Side-chain changes in a nanobody against a DinB family protein

The target was a DinB family protein from Roseobacteraceae: MNNPLIGPDWVRLMARYNAWQNRWLMPAILSLPPGEAERDRGAFFGSIRKTVSHLLWADEIWLSRFVGAARDGGGIAGSVDWAADIEDWAARRPGVDADIVAWAQDLTDCAGDLTWHSPMLGRQVSKPKGLLFTHFFNHQTHHRGQVHAMLTALGIETGASDVAFMPEDA

The starting nanobody, numbered sequentially rather than by an antibody scheme, was: EVQLVESGGGLVQPGGSLTLSCAASGFISSDDIVAWYRQAPGKKRELVAFIDKDDDTPYMDSVKGRFTISRDNAKNSVYLQMNSLRAEDTAVYYCAAFDIKRKSKSWGQGTLVTVSS

Computed backbone of the complex, before any changes:
Amino acid sequence: MNNPLIGPDWVRLMARYNAWQNRWLMPAILSLPPGEAERDRGAFFGSIRKTVSHLLWADEIWLSRFVGAARDGGGIAGSVDWAADIEDWAARRPGVDADIVAWAQDLTDCAGDLTWHSPMLGRQVSKPKGLLFTHFFNHQTHHRGQVHAMLTALGIETGASDVAFMPEDA
Amino acid sequence: EVQLVESGGGLVQPGGSLTLSCAASGFISSDDIVAWYRQAPGKKRELVAFIDKDDDTPYMDSVKGRFTISRDNAKNSVYLQMNSLRAEDTAVYYCAAFDIKRKSKSWGQGTLVTVSS
């Protein structure tokens, strides 16, 4: 018997959590002095702007696969320039978050596989939806953690990240 | 670039109220993000509250229910009503406006709020 790893209510929770966290992240990043978002701080993608650009790219590309309208987003190397600057990211992030929430609200189950064409592998790939949705939200939290670390090193207080205390109206 | 000037800070007893004002030298679009920050000595700067382009007004958890952010577009002004003040609210408060379309940012010089007996 193949039980899904996760259910739609978990996906809805994580979609709201992503949106809640990005809502607070945006003014924190926008508050940076000129040049500070571009400065290489030793993170995996170097800077705050490149990291949030990579996140935006990954979310748009993965969501397109989940909704059956897969997009060619190039590759990881180009992902750091998916948003040209923090203002471009700030203009686009809320719409992607709303689309993720809407997708999660329409989700009826997490059973079965998703098949998509992997540009990196040059072939069709098939993986369980539960794994891919877990990957999607884990990836968000992973890189958002890198951004929080860069912000706190700059003396900018980051808000609470505890999902257990997320407001019900988030 | 718009210049911002905060006012309304001062000394107040615990449980008291203050209204902070942020006057802009020019037009602030309804599409701009406007925010209040605070920083106490030796602490990181905190985002207290902001108004996004859709007029939603998120607040940090410790001020929810006590503080209200608002804007008056006719006066090019942003306000922070602070009620039920506590000692931990003591900080320099800064107003900011972010014009995402024109990629410009404006900051005030800060106004000190001291909550003490």

All structures and binding effects described here were computed, and none was measured.

In simulations of the complex, the F98→I candidate bound far less favorably than the starting design. In the binder's CDR3, F98 had rested against target L30 and S31, whereas isoleucine gave no reliable binding pose. The smaller, branched side chain probably could not replace the ring's broad surface.

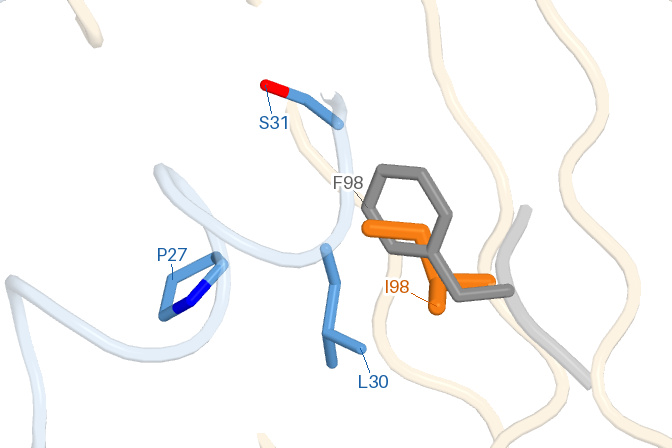
F98→I near target P27, L30 and S31, with the old side chain gray, the new one orange and target residues blue. These views use one predicted model apiece and draw its polar contacts as dashes; only those that persist from model to model count as bonds in the text.

The binder was next modified through D99→L/I100→L, and its predicted affinity rose. CDR3 position 100 kept target L30 and A90 as neighbors and exchanged E87 for A91, while position 99 made no lasting contact before or after. This candidate alone could not apportion the credit, and both mutations were carried forward.

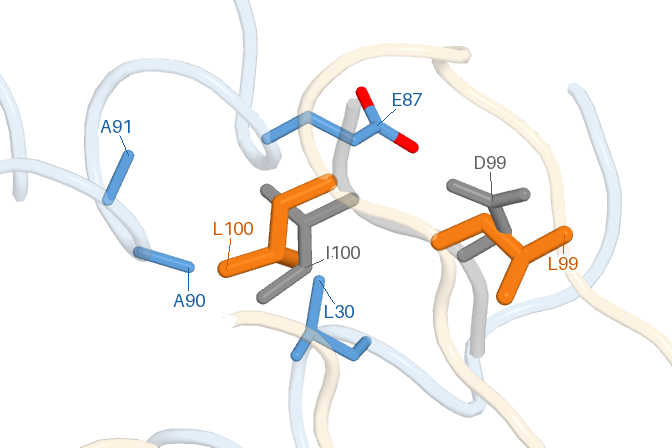
D99→L/I100→L with target L30, E87, A90 and A91.

With Y59→F in place, modelled binding was weaker than for the running best. The CDR2 tyrosine had only grazed target W24, and phenylalanine made no steady contact, although binder D56 gained a salt bridge to target R23. These shifts did not readily explain the loss.

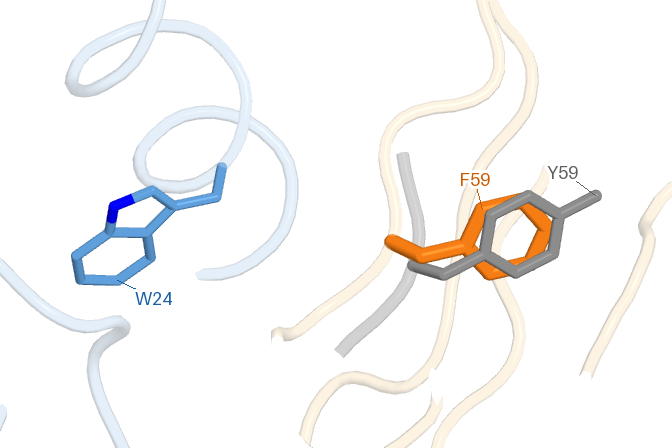
Y59→F beside target W24.

The computed verdict on L100→K was greatly reduced binding. Leucine had lain against target L30, A90 and A91, and with lysine the complex could not be modelled confidently. A charge was probably costly to bury in this nonpolar patch.

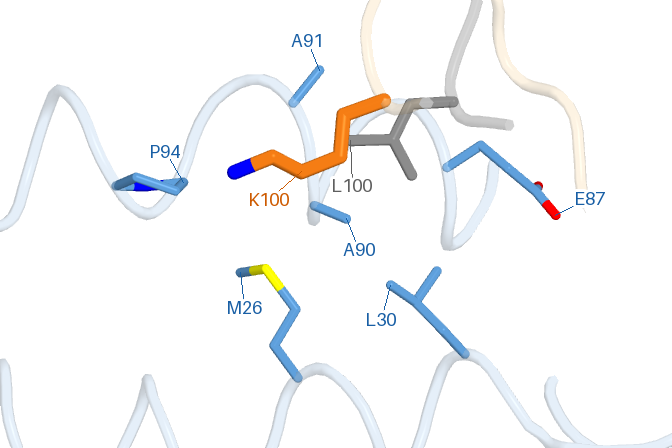
L100→K among target L30, E87, A90 and A91.

In simulations, the F98→K candidate bound far less favorably than the running best. The ring that had covered target L30 and S31 was gone, and no dependable pose emerged. Together with the isoleucine result, this suggested a need for a flat, nonpolar side chain.

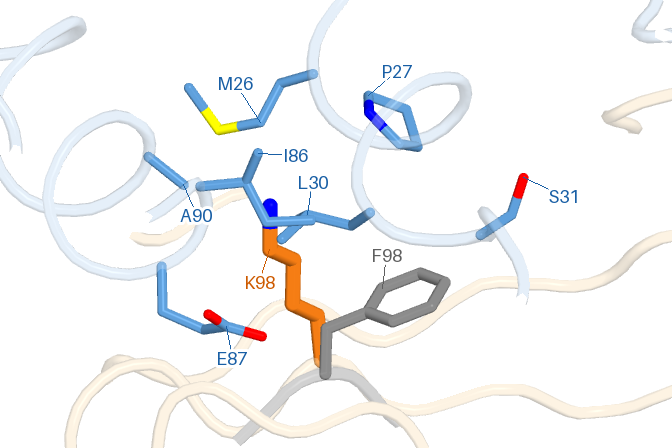
F98→K laid onto the earlier design's pose, near target P27, L30 and S31.

The mutation D56→I altered CDR2, and predicted affinity rose. Aspartate had only brushed target R23, whereas isoleucine packed against it. Arginine offers a hydrocarbon stem as well as a charge, which may explain why a nonpolar neighbor suited it. I56 joined the running best.

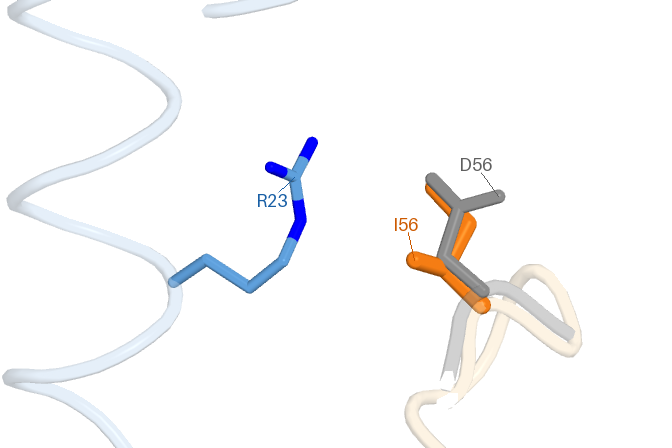
D56→I beside target R23.

With D52→M in place, computed binding was much stronger than for the running best. This CDR2 position gave up a salt bridge to target R23 and instead packed against R23, M26 and P94. Binder K105 gained a hydrogen bond to the backbone of target S31, while a few contacts lapsed, including that of binder I56 with target R23. Methionine's long, flexible, nonpolar chain apparently outweighed the losses, and it was kept.

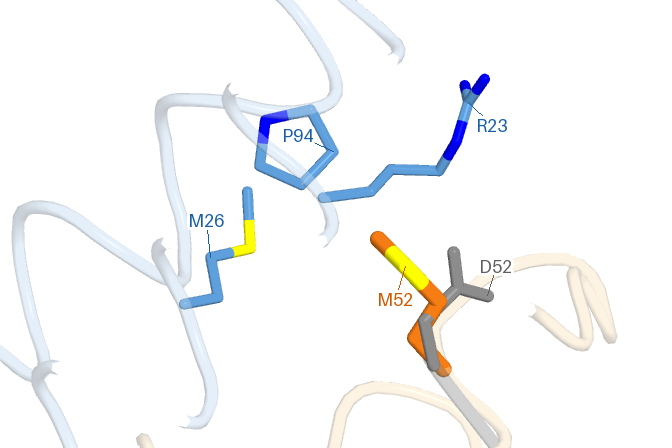
D52→M with target R23, M26 and P94.

For K105→Y, the predicted verdict was reduced binding. The CDR3 lysine had donated hydrogen bonds to the backbone of target L30, S31 and L32. Tyrosine instead leaned on target L30 and E87 and hydrogen-bonded to E87, seemingly a poor exchange for that hold on the backbone.

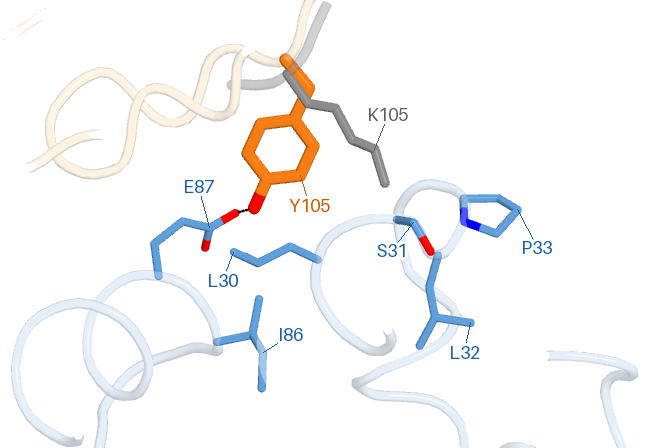
K105→Y near target L30, S31, L32 and E87.

In the simulated complex, the P58→I candidate bound far less favorably than the running best. The CDR2 proline had touched target R23 and W24, but isoleucine reached only R23. Binder L47 and F50 also lost contact with target W24. Despite some new contacts elsewhere, disturbed packing around this tryptophan was the likely cost.

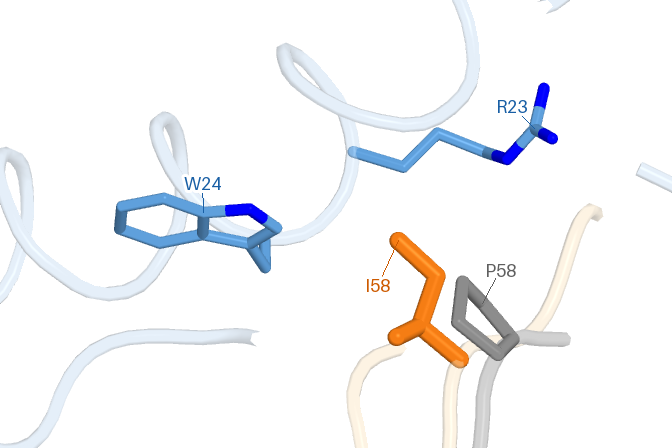
P58→I with target R23 and W24.

When the binder was modified through Y59→I, its predicted affinity held about steady, and Y59 stayed. Both side chains merely skimmed target W24. Since isoleucine also lacks a hydroxyl, the earlier loss with phenylalanine could not simply be blamed on removing that group.

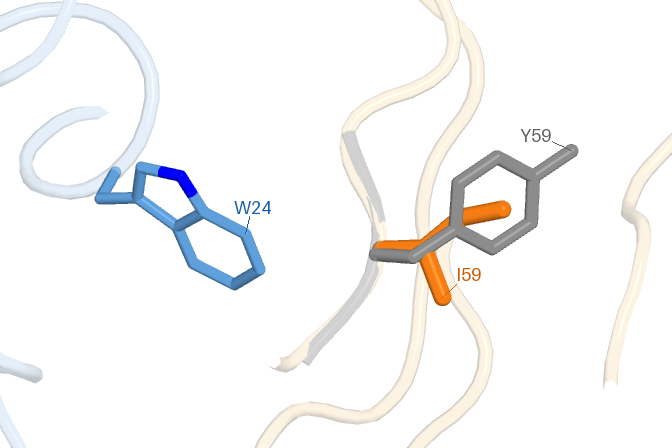
Y59→I beside target W24.

With K105→R in place, modelled binding was about the same as for the running best. Arginine kept hydrogen bonds to the backbone of target L30 and L32, lost the one to S31, and added packing against L30 and a salt bridge to E87. Either long, positively charged donor seemed to serve, and lysine was retained.

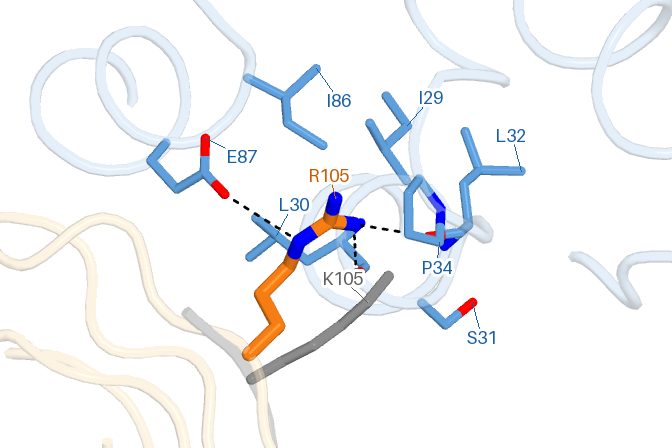
K105→R near target L30, S31, L32 and E87.

The computed verdict on F98→Y/K105→E was sharply reduced binding. No trustworthy pose replaced the ring's packing against target P27, L30 and S31 or the lysine's hydrogen bonds. Glutamate cannot normally donate to backbone carbonyls, and the added hydroxyl may have fitted poorly, but neither mutation was tested alone.

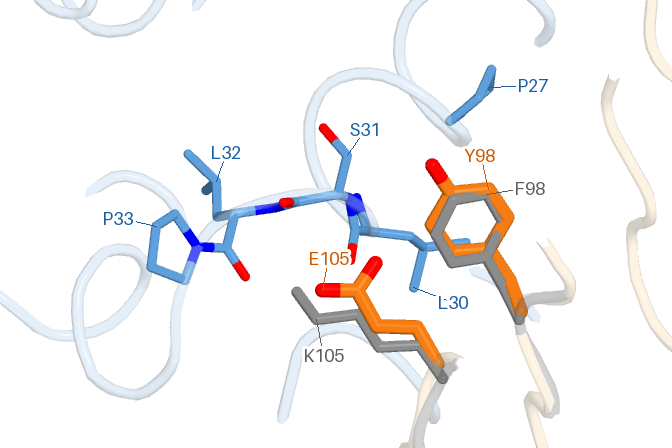
F98→Y/K105→E laid onto the earlier design's pose, near target P27, L30, S31 and L32.

In simulations, the L100→I candidate bound about as favorably as the running best, which kept leucine. The restored isoleucine covered target L30, A90 and A91 and also reached E87. This near tie hinted that the earlier paired gain owed more to D99→L, although CDR2 had since changed and no direct contact explained such an effect.

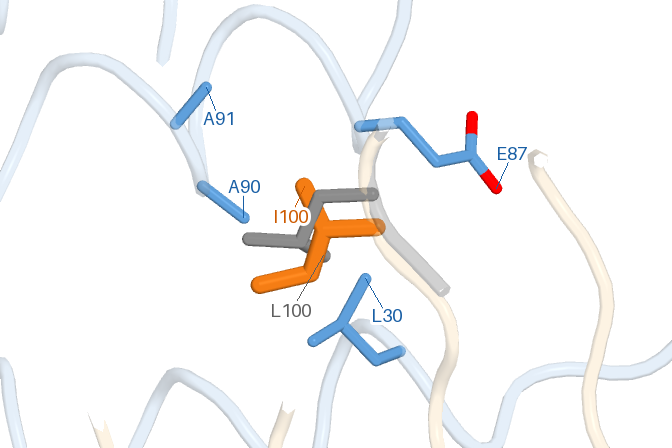
L100→I with target L30, E87, A90 and A91.

The binder was then changed through M52→Q, and its predicted affinity fell steeply. Methionine had nestled against target R23, M26 and P94, while glutamine made only glancing contact with target M26, A90 and P94. The two are similar in length, so the polar amide was the likely mismatch.

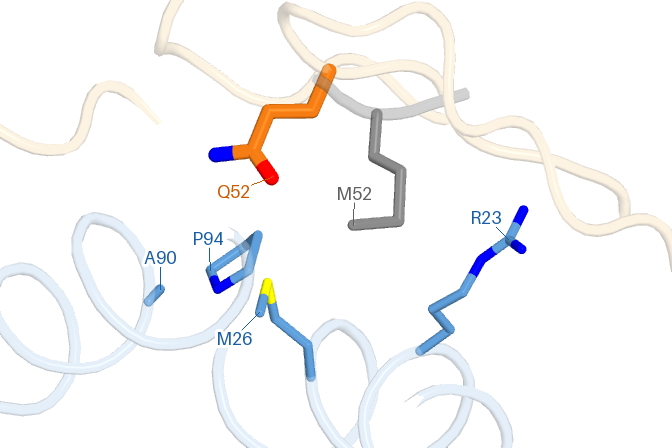
M52→Q among target R23, M26, A90 and P94.

With K105→W in place, binding was predicted to be far weaker than for the running best. Lysine had engaged the backbone of target L30, S31 and L32, and tryptophan yielded no convincing arrangement. As with tyrosine, a bulky ring appeared unable to stand in for a flexible, charged donor.

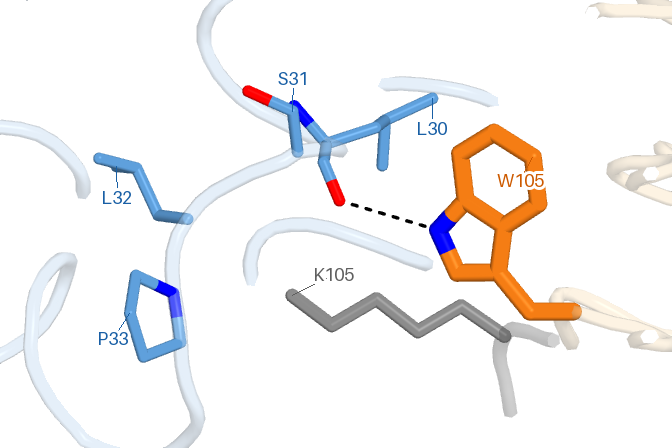
K105→W near target L30, S31, L32 and P33.

The modelled verdict on F50→L/L99→G was greatly reduced binding. In CDR2, F50 had spanned target R23, W24 and P27, of which leucine retained only P27. Binder L99 had scarcely touched target E87, and glycine made no steady contact. Lost aromatic packing, a looser CDR3 or both could have been responsible.

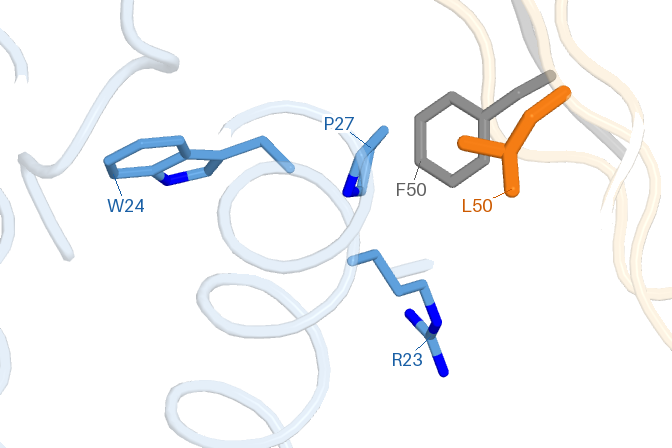
F50→L with target R23, W24 and P27.

In the simulated complex, the M52→E candidate bound far less favorably than the running best. Glutamate lay against target R23 and formed a salt bridge with it, but gave up M26 and P94. As with the original aspartate, pairing charges seemed to be worth less here than covering nonpolar surface.

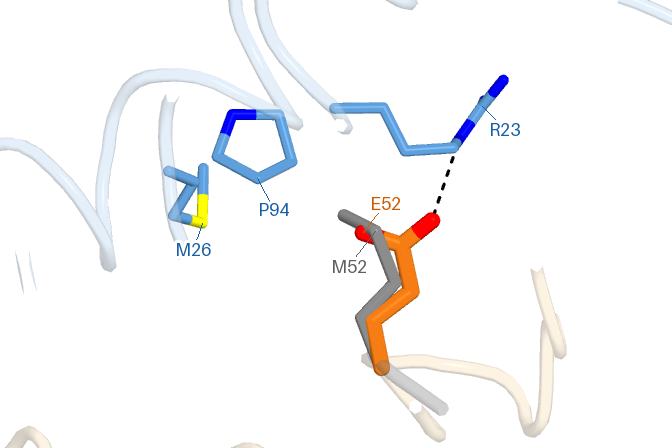
M52→E with target R23, M26 and P94.

When the binder was modified through P58→E, its predicted affinity held roughly steady, and proline remained. Glutamate preserved the packing against target R23 and W24, adding a salt bridge to the former and a hydrogen bond to the latter. Unlike isoleucine, it stayed in touch with the tryptophan, which may be why it was tolerated.

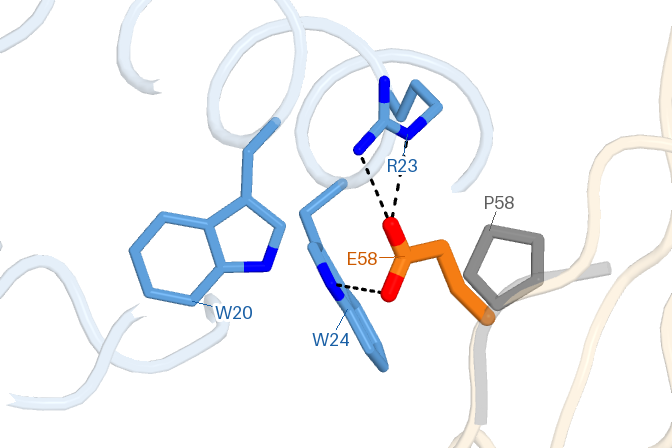
P58→E near target W20, R23 and W24.

The best design overall carried D52→M/D56→I/D99→L/I100→L and was predicted to bind far better than the start: EVQLVESGGGLVQPGGSLTLSCAASGFISSDDIVAWYRQAPGKKRELVAFIMKDDITPYMDSVKGRFTISRDNAKNSVYLQMNSLRAEDTAVYYCAAFLLKRKSKSWGQGTLVTVSS

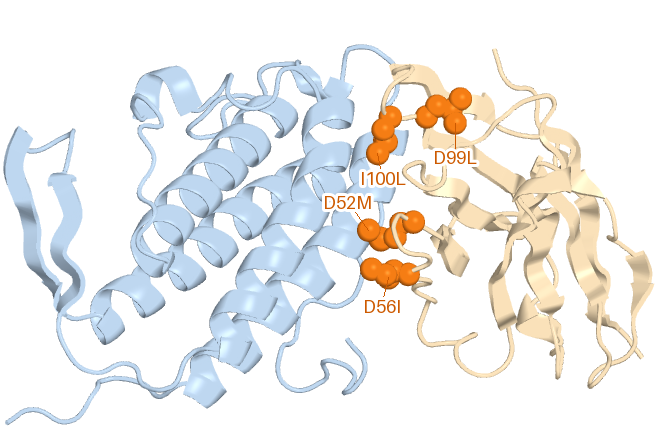
The final complex, with the target pale blue, the binder pale orange and side chains that differ from the start as orange spheres.

The predictions favored a binder that covered the target's helical surface from R23 to S31, and the neighboring A90, A91 and P94, with mostly nonpolar side chains. In CDR2, that meant methionine at 52, isoleucine at 56, probably phenylalanine at 50, and proline or glutamate at 58 to maintain contact with target W24. In CDR3, it meant phenylalanine at 98, leucine or isoleucine at 100, and probably leucine at 99 despite its minimal contact. Position 105 called for lysine or arginine to donate hydrogen bonds to the target backbone around L30 and L32.

The predictions disfavored the polar and acidic residues tried at binder position 52, even those that paired with target R23. They also argued against lysine at 98 or 100, isoleucine at 58 or 98, phenylalanine at 59, and aromatic rings at 105.